# Nanobody replacements against a DUF465 domain-containing protein

Target, a DUF465 domain-containing protein from a Gammaproteobacteria bacterium: MSKAKPDPIHHRIRHLVSRFPDREEIIRKLHVTNVNFEALCDRYHQVSEEIEGLHRQGGAAVEDIDALKHRRAALEEELMGMMSAGTRI

Starting nanobody (VHH): QVQLVESGGGLVQAGGSLRLSCAASGSISRILFMGWYRQAPGKQRELVAAIGSSGRLFYADSVKGRFTLSRDNAKNTVYLQMNSLKPEDTAVYYCNVEGYGNYWGQGTQVTVSS

The site lay on the target's helices, spanning Asn36 to Arg43 and Glu63 to Glu78. It mixed nonpolar residues (Leu40, Ala67, Ala74, Leu75) with His70 and charged residues such as Arg43, Arg71, Glu77 and Glu78. Numbering is sequential along each chain and follows no antibody scheme.

All structures and effects on binding were computed, and none was measured. Each round was compared with the baseline, the best design up to that point.

## Round 1: L32I+G99S

Leu32 in CDR1 and Gly99 in CDR3 had no assignable contacts, since the starting nanobody could not be placed reliably. The variant was predicted to bind more strongly and became the baseline.

Ile32 nestled against the target's Leu40, Ala74, Leu75 and Glu78, while Ser99 formed a backbone hydrogen bond to its Arg43. The branched isoleucine plausibly suited this mostly nonpolar patch.

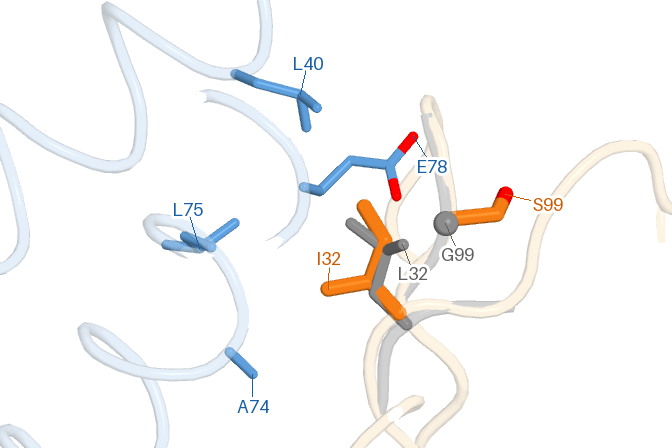
L32I+G99S beside the target's Leu40, Ala74, Leu75 and Glu78, with old side chains gray, new ones orange and target residues blue. In every panel, a dashed line is a polar contact in that particular model; the description keeps to bonds found in a majority of the models.

## Round 2: F33D+S99E

Phe33 in CDR1 rested on the target's His70 and Arg71, and Ser99 bonded to its Arg43. Once these replacements were introduced, the nanobody became a much weaker binder in the model.

No reliable pose remained. Although both positions were near arginines, the acids may have been costly to bury, and aspartate removed a packing ring.

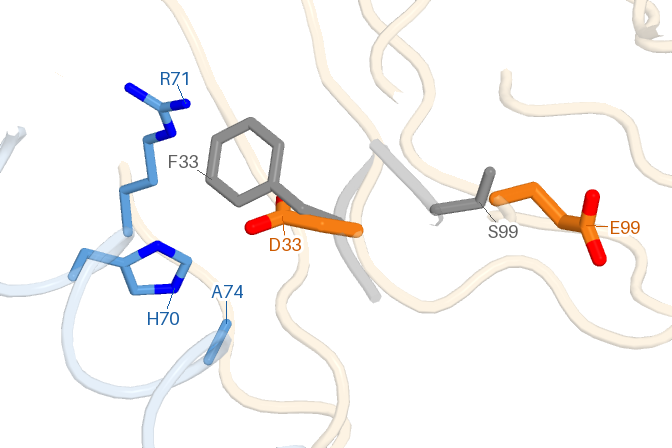
F33D+S99E overlaid on the baseline pose, with the target's His70, Arg71 and Ala74.

## Round 3: R56N+F58L

In CDR2, Arg56 lay against the target's His70 and made a backbone hydrogen bond to it, while Phe58 covered Asp66, Ala67 and His70. The change increased predicted affinity and was carried forward.

Asn56 kept the backbone bond, and Leu58 still touched Ala67 and His70. The binder's Asn102 gained contact with the target's Arg43, while its Ser54 lost a hydrogen bond to Glu77. These contacts did not clearly explain the gain.

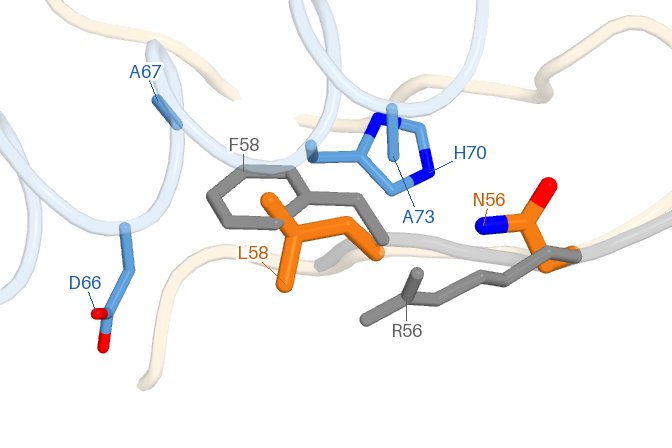
R56N+F58L near the target's Asp66, Ala67, His70 and Ala73.

## Round 4: R30N+N56H

Arg30 in CDR1 formed a salt bridge with the target's Glu78, and Asn56 bonded to its His70. The pair appeared highly unfavorable to predicted binding.

The variant could not be docked with confidence. Asparagine cannot form that salt bridge, a plausible cause, though His56 may have contributed.

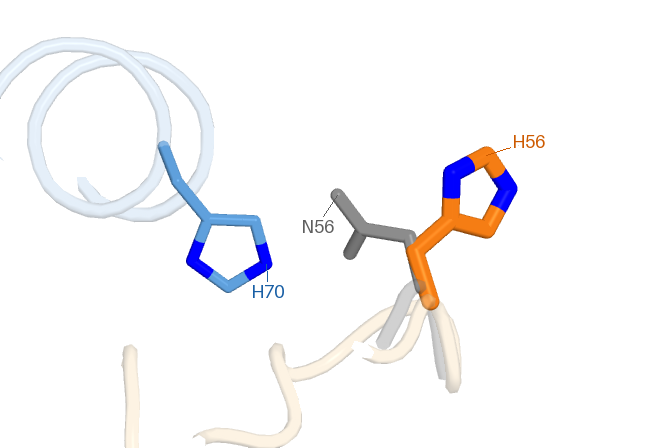
N56H overlaid on the baseline pose, beside the target's His70.

## Round 5: N56R+L58F+S99G

Asn56 and Leu58 both met the target's His70, and Leu58 also its Ala67; Ser99 no longer had a consistent partner. The computed effect was unfavorable, and the baseline stayed.

Arg56 paired with the target's Glu77, Phe58 retained the packing, and Gly99 and Tyr100 made backbone bonds to Arg43. However, the binder's Tyr37 and Asn96 lost hydrogen bonds to Arg71, and its Glu98 left Leu75, perhaps offsetting those gains. This variant was simply the starting sequence plus L32I, so Ile32 alone sufficed to give a defined pose.

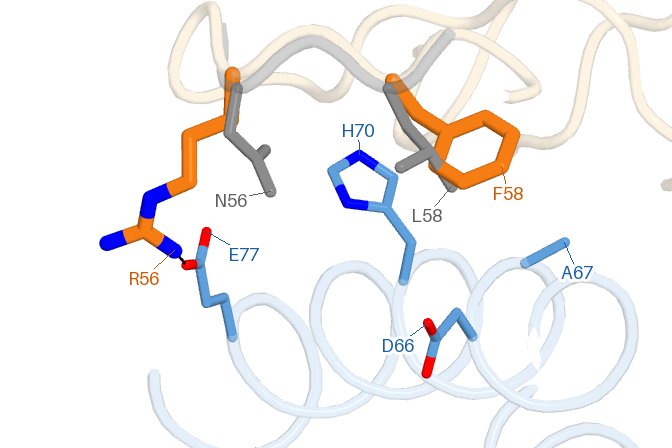
N56R+L58F with the target's Asp66, Ala67, His70 and Glu77.

## Round 6: I32V+I51T

Ile32 sat against the target's Leu40, Ala74, Leu75 and Glu78, whereas Ile51 in CDR2 only grazed His70. The variant was expected to bind more weakly than the baseline.

Val32, one carbon shorter, no longer reached Leu40, and Thr51 remained marginal. An underfilled patch was a likely reason, although threonine might also have unsettled CDR2.

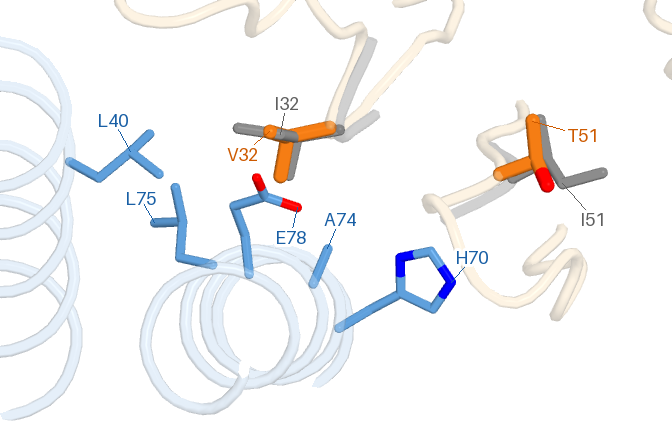
I32V+I51T with the target's Leu40, His70, Ala74, Leu75 and Glu78.

## Round 7: G52L+L58Y+Y100R

Gly52 in CDR2 skimmed the target's His70 and Ala74, and Leu58 touched Ala67 and His70. Tyr100 in CDR3 leaned on Asn36 and Leu40 and hydrogen-bonded to Glu78. With all three replaced, the nanobody became a far weaker predicted binder.

No dependable pose emerged. Leucine may have crowded the helix at position 52, while arginine gave up tyrosine's combination of flat ring and hydroxyl.

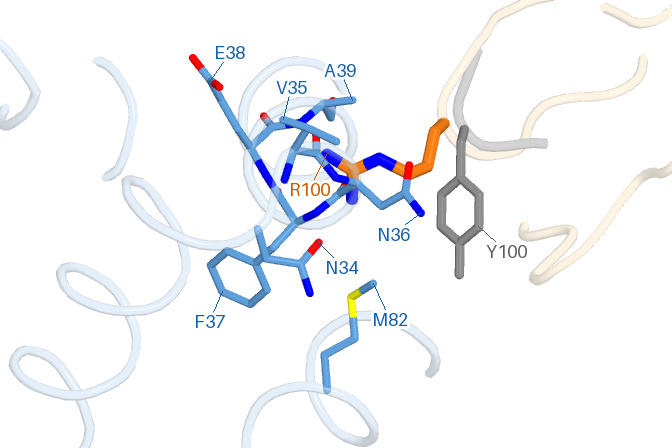
Y100R overlaid on the baseline pose, near target residues including Asn36, Phe37 and Met82.

## Round 8: S53F+E98I

Ser53 in CDR2 hydrogen-bonded to the target's Glu77. Glu98 in CDR3 bridged its Arg43 and Arg71 and touched Leu75. The change sharply decreased computed affinity.

The binder's placement became uncertain. Both new side chains were nonpolar, and isoleucine probably left the two arginines without their shared counter-charge.

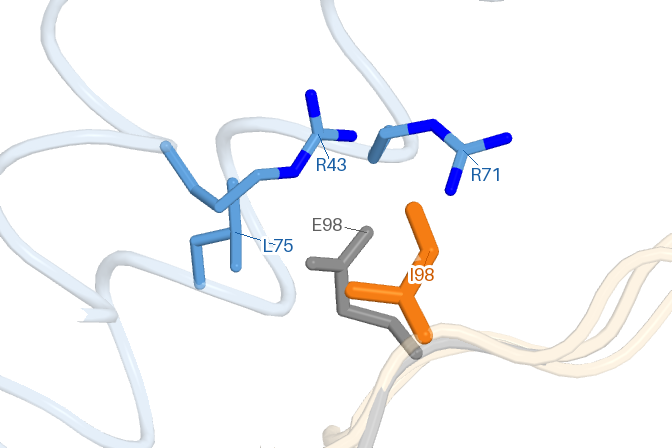
E98I overlaid on the baseline pose, with the target's Arg43, Arg71 and Leu75.

## Round 9: I32L+N56R+N102D

Ile32 occupied the target's Leu40/Ala74 patch, Asn56 bonded to His70, and Asn102 in CDR3 touched Arg43. The combination seemed very unfavorable to modelled binding.

As with the starting design, which also carried Leu32, no trustworthy pose was found. Arg56 had been compatible with docking earlier, so suspicion fell on leucine's different branching, with Asp102 not excluded.

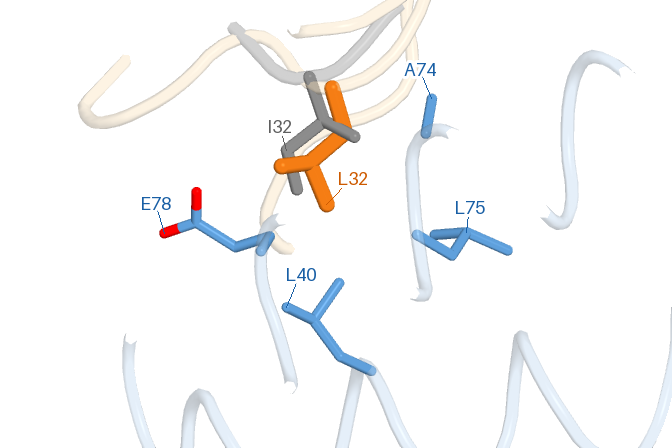
I32L overlaid on the baseline pose, with the target's Leu40, Ala74, Leu75 and Glu78.

## Round 10: F33W+N102R

Phe33 lay on the target's His70 and Arg71, and Asn102 on its Arg43. The predicted effect was strongly unfavorable.

The complex had no well-defined arrangement. Tryptophan may have been too large for the space, and Arg102 would have brought positive charge toward the target's Arg43.

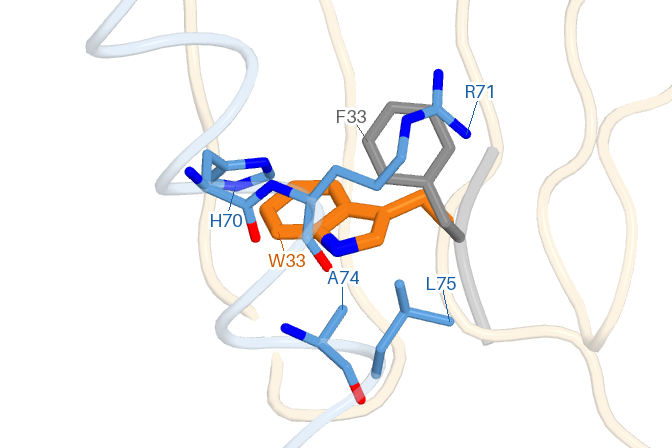
F33W overlaid on the baseline pose, with the target's His70, Arg71, Ala74 and Leu75.

## Round 11: N56S+L58Y

Asn56 held its backbone bond to the target's His70, and Leu58 contacted Ala67 and His70. Weaker binding was predicted for this variant.

Tyr58 preserved the packing, but Ser56 only brushed His70. The binder's Phe33 also lost contact with His70, and its Tyr37 and Asn96 lost their bonds to Arg71. A looser hold on this helix probably accounted for the decline.

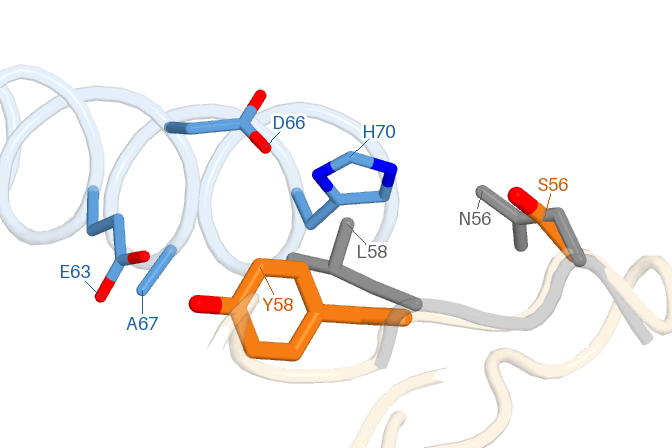
N56S+L58Y with the target's Glu63, Asp66, Ala67 and His70.

## Round 12: F33H+N56R+L58F

Phe33, Asn56 and Leu58 surrounded the target's His70, with Phe33 also on Arg71 and Leu58 on Ala67. With these replacements, the nanobody became a tighter binder in the model and the new baseline.

His33 hydrogen-bonded to His70 and packed against it, Arg71 and Ala74. Arg56 added a salt bridge to Glu77, Phe58 reached Asp66, and Ser99 and Tyr100 made backbone bonds to Arg43. The binder's Tyr37, Asn96 and Glu98 lost the same contacts as in round 5, so those were not essential.

Only F33H separated this design from the lower-ranked one of round 1, which isolated its benefit. Histidine presumably offered a compact ring that could both pack and hydrogen-bond.

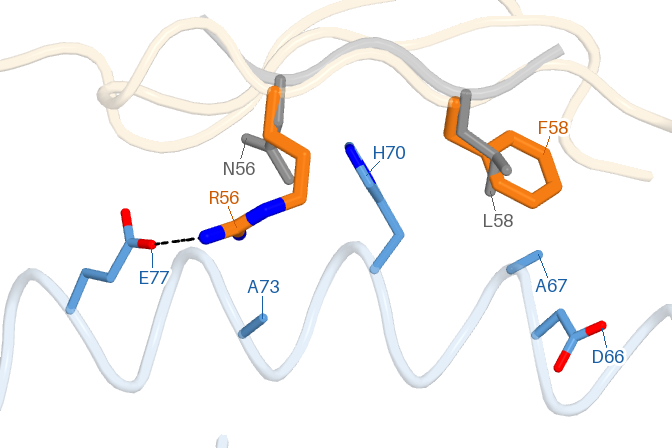
N56R+L58F with the target's Asp66, Ala67, His70, Ala73 and Glu77.

## Round 13: I51T+G52E+G101L

Ile51 and Gly52 made glancing contact with the target's His70, Gly52 also with Ala74, and Gly101 in CDR3 with Arg43. The change greatly reduced predicted affinity.

No convincing pose survived. Thr51 had permitted one in round 6, suggesting that the glycines mattered, perhaps for close approach or loop shape.

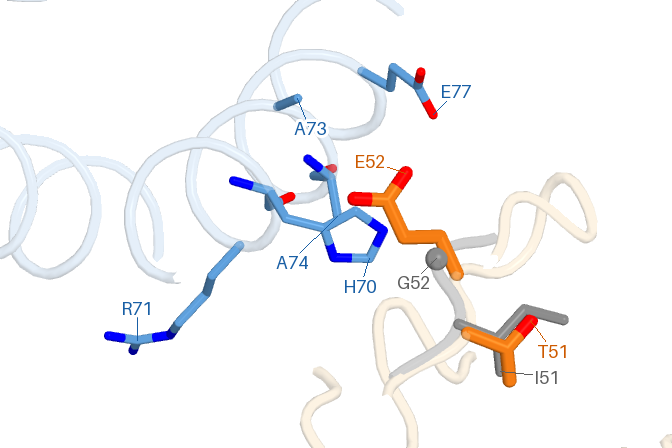
I51T+G52E overlaid on the baseline pose, near the target's His70, Ala74 and Glu77.

## Round 14: G52L+L57F

Gly52 lay just off the target's His70 and Ala74, and Leu57 in CDR2 scarcely met His70. The pair appeared highly detrimental to computed binding.

The nanobody could not be positioned reliably. Every variant with a side chain at position 52 had behaved this way, suggesting a lack of room, though none changed that position alone.

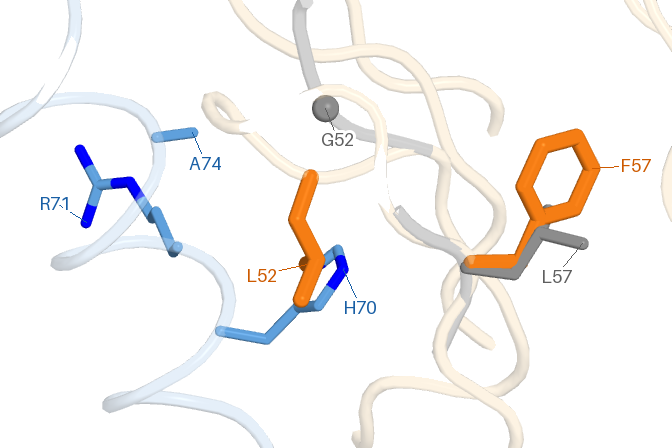
G52L+L57F overlaid on the baseline pose, with the target's His70, Arg71 and Ala74.

## Round 15: R56N+S99L

Arg56 engaged the target's His70 and Glu77, and Ser99 had a backbone bond to Arg43. The modelled effect was unfavorable.

Asn56 kept only the backbone bond to His70. Leu99 lost the Arg43 bond and merely grazed Leu40, although the binder's Glu98 and Asn102 regained packing on Leu75 and Arg43, respectively. Since Asn56 had been part of an improvement in round 3, either its new surroundings or leucine's bulk may have been responsible.

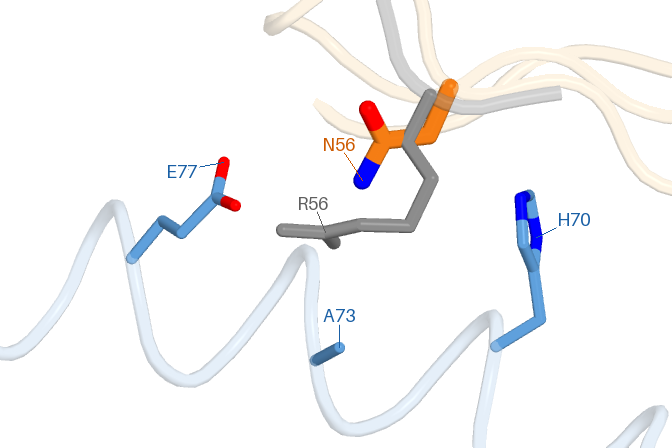
R56N with the target's His70, Ala73 and Glu77.

## Round 16: I51P+F58V

Ile51 lightly touched the target's His70, while Phe58 spread over Asp66, Ala67 and His70. The variant was expected to bind far more weakly.

It adopted a different pose, with Val58 on the target's Glu38 and Pro51 just reaching Gln46. Proline may have distorted the strand entering CDR2, and valine offered less packing surface.

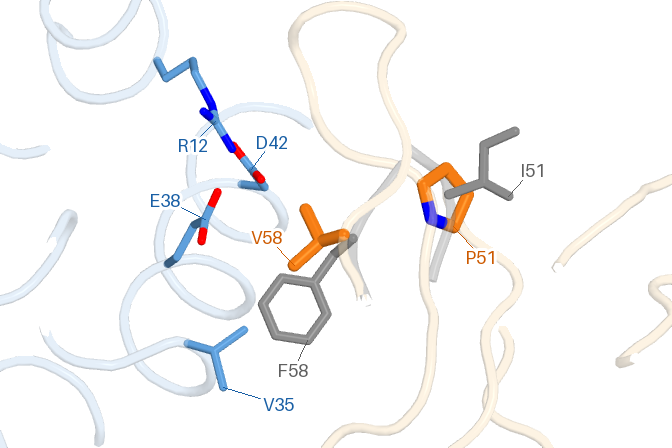
I51P+F58V with the old binder overlaid on the variant's pose, near the target's Arg12, Val35, Glu38 and Asp42.

## Round 17: F58P+G101A

Phe58 covered the target's Asp66, Ala67 and His70, and Gly101 sat at the edge of Arg43. Once both were replaced, the nanobody became a much weaker predicted binder.

Its pose was unresolved. Proline removed the aromatic ring and a backbone hydrogen-bond donor, while alanine may have constrained the CDR3 turn.

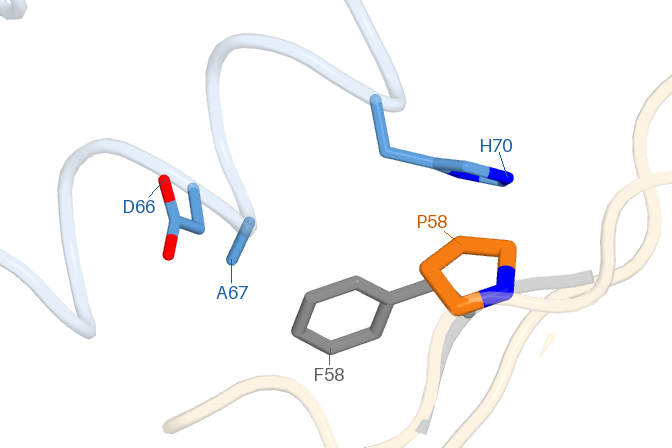
F58P overlaid on the baseline pose, with the target's Asp66, Ala67 and His70.

## Round 18: S54G+S99G

Ser54 in CDR2 hydrogen-bonded to the target's Glu77, and Ser99 made its backbone bond to Arg43. The change raised computed affinity and was adopted as the baseline.

Gly54 had no lasting contact, but neighbouring Ser53 now packed against the target's Ala74 and Glu77. Gly99 kept the Arg43 bond, which needed no side chain. Glycine may have let CDR2 settle closer, though neither replacement was tested alone on this baseline.

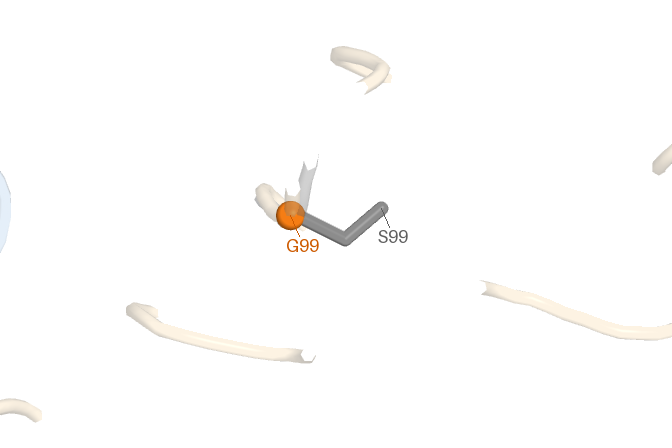
Close-up of S99G, with no target residue near enough to be drawn.

## Round 19: I32T+Y59L

Ile32 contacted the target's Leu40, Ala74 and Glu78, and Tyr59 in CDR2 was only fringing Glu63. The pair seemed strongly unfavorable to predicted binding.

No credible pose was obtained. Threonine, shorter and more polar, probably suited the nonpolar patch poorly, though Leu59 could have contributed.

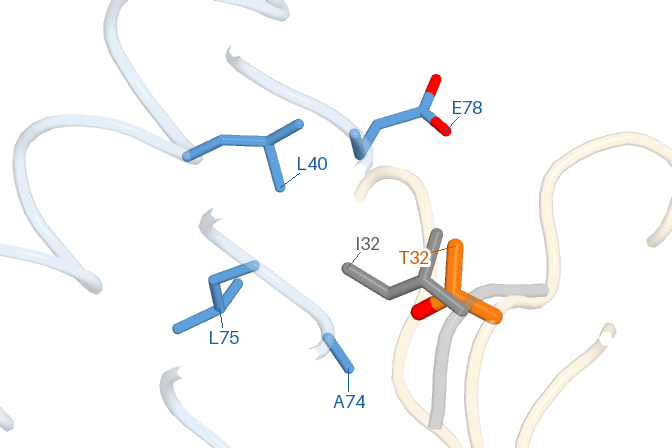
I32T overlaid on the baseline pose, with the target's Leu40, Ala74, Leu75 and Glu78.

## Final design

The best design came from round 18: QVQLVESGGGLVQAGGSLRLSCAASGSISRIIHMGWYRQAPGKQRELVAAIGSGGRLFYADSVKGRFTLSRDNAKNTVYLQMNSLKPEDTAVYYCNVEGYGNYWGQGTQVTVSS

It differed from the start by L32I+F33H+S54G and had far better predicted binding, with a confidently modelled interface. The framework also took part: the binder's Leu47 touched the target's Ala67, and its Asp61 made a backbone bond to Glu63 despite their like charges.

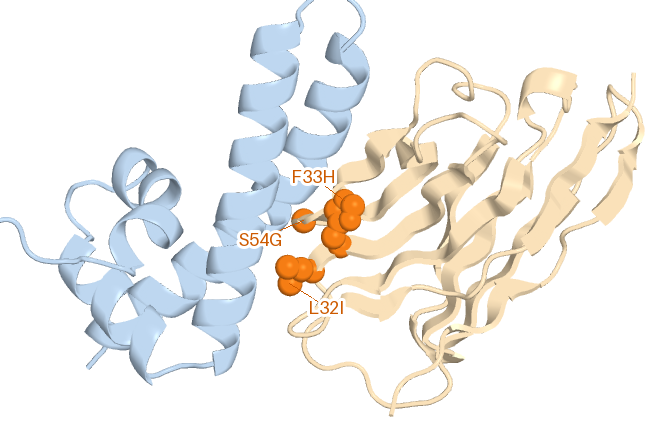
The final complex, with the target pale blue, the binder pale orange and side chains differing from the start as orange spheres.

## What the predictions favored

The predictions favored isoleucine at binder position 32, against the target's Leu40 and Ala74, and histidine at 33, packing and hydrogen-bonding at His70. Around them, they favored Arg30 paired with the target's Glu78, Glu98 between Arg43 and Arg71, and Tyr100 packing on Asn36 and Leu40 while bonding to Glu78.

Binder position 58 did best with phenylalanine or leucine over the target's Ala67 and His70. Positions 56 (arginine or asparagine) and 99 (glycine or serine) contributed backbone bonds to His70 and Arg43, respectively. Small residues suited positions 52 to 54 and 101.

The predictions argued against leucine, valine or threonine at 32, aspartate or tryptophan at 33, proline at 51 or 58, side chains at 52 or 101, and removing the charges at 30 or 98. Those warnings came from combined replacements, so individual blame remained an inference.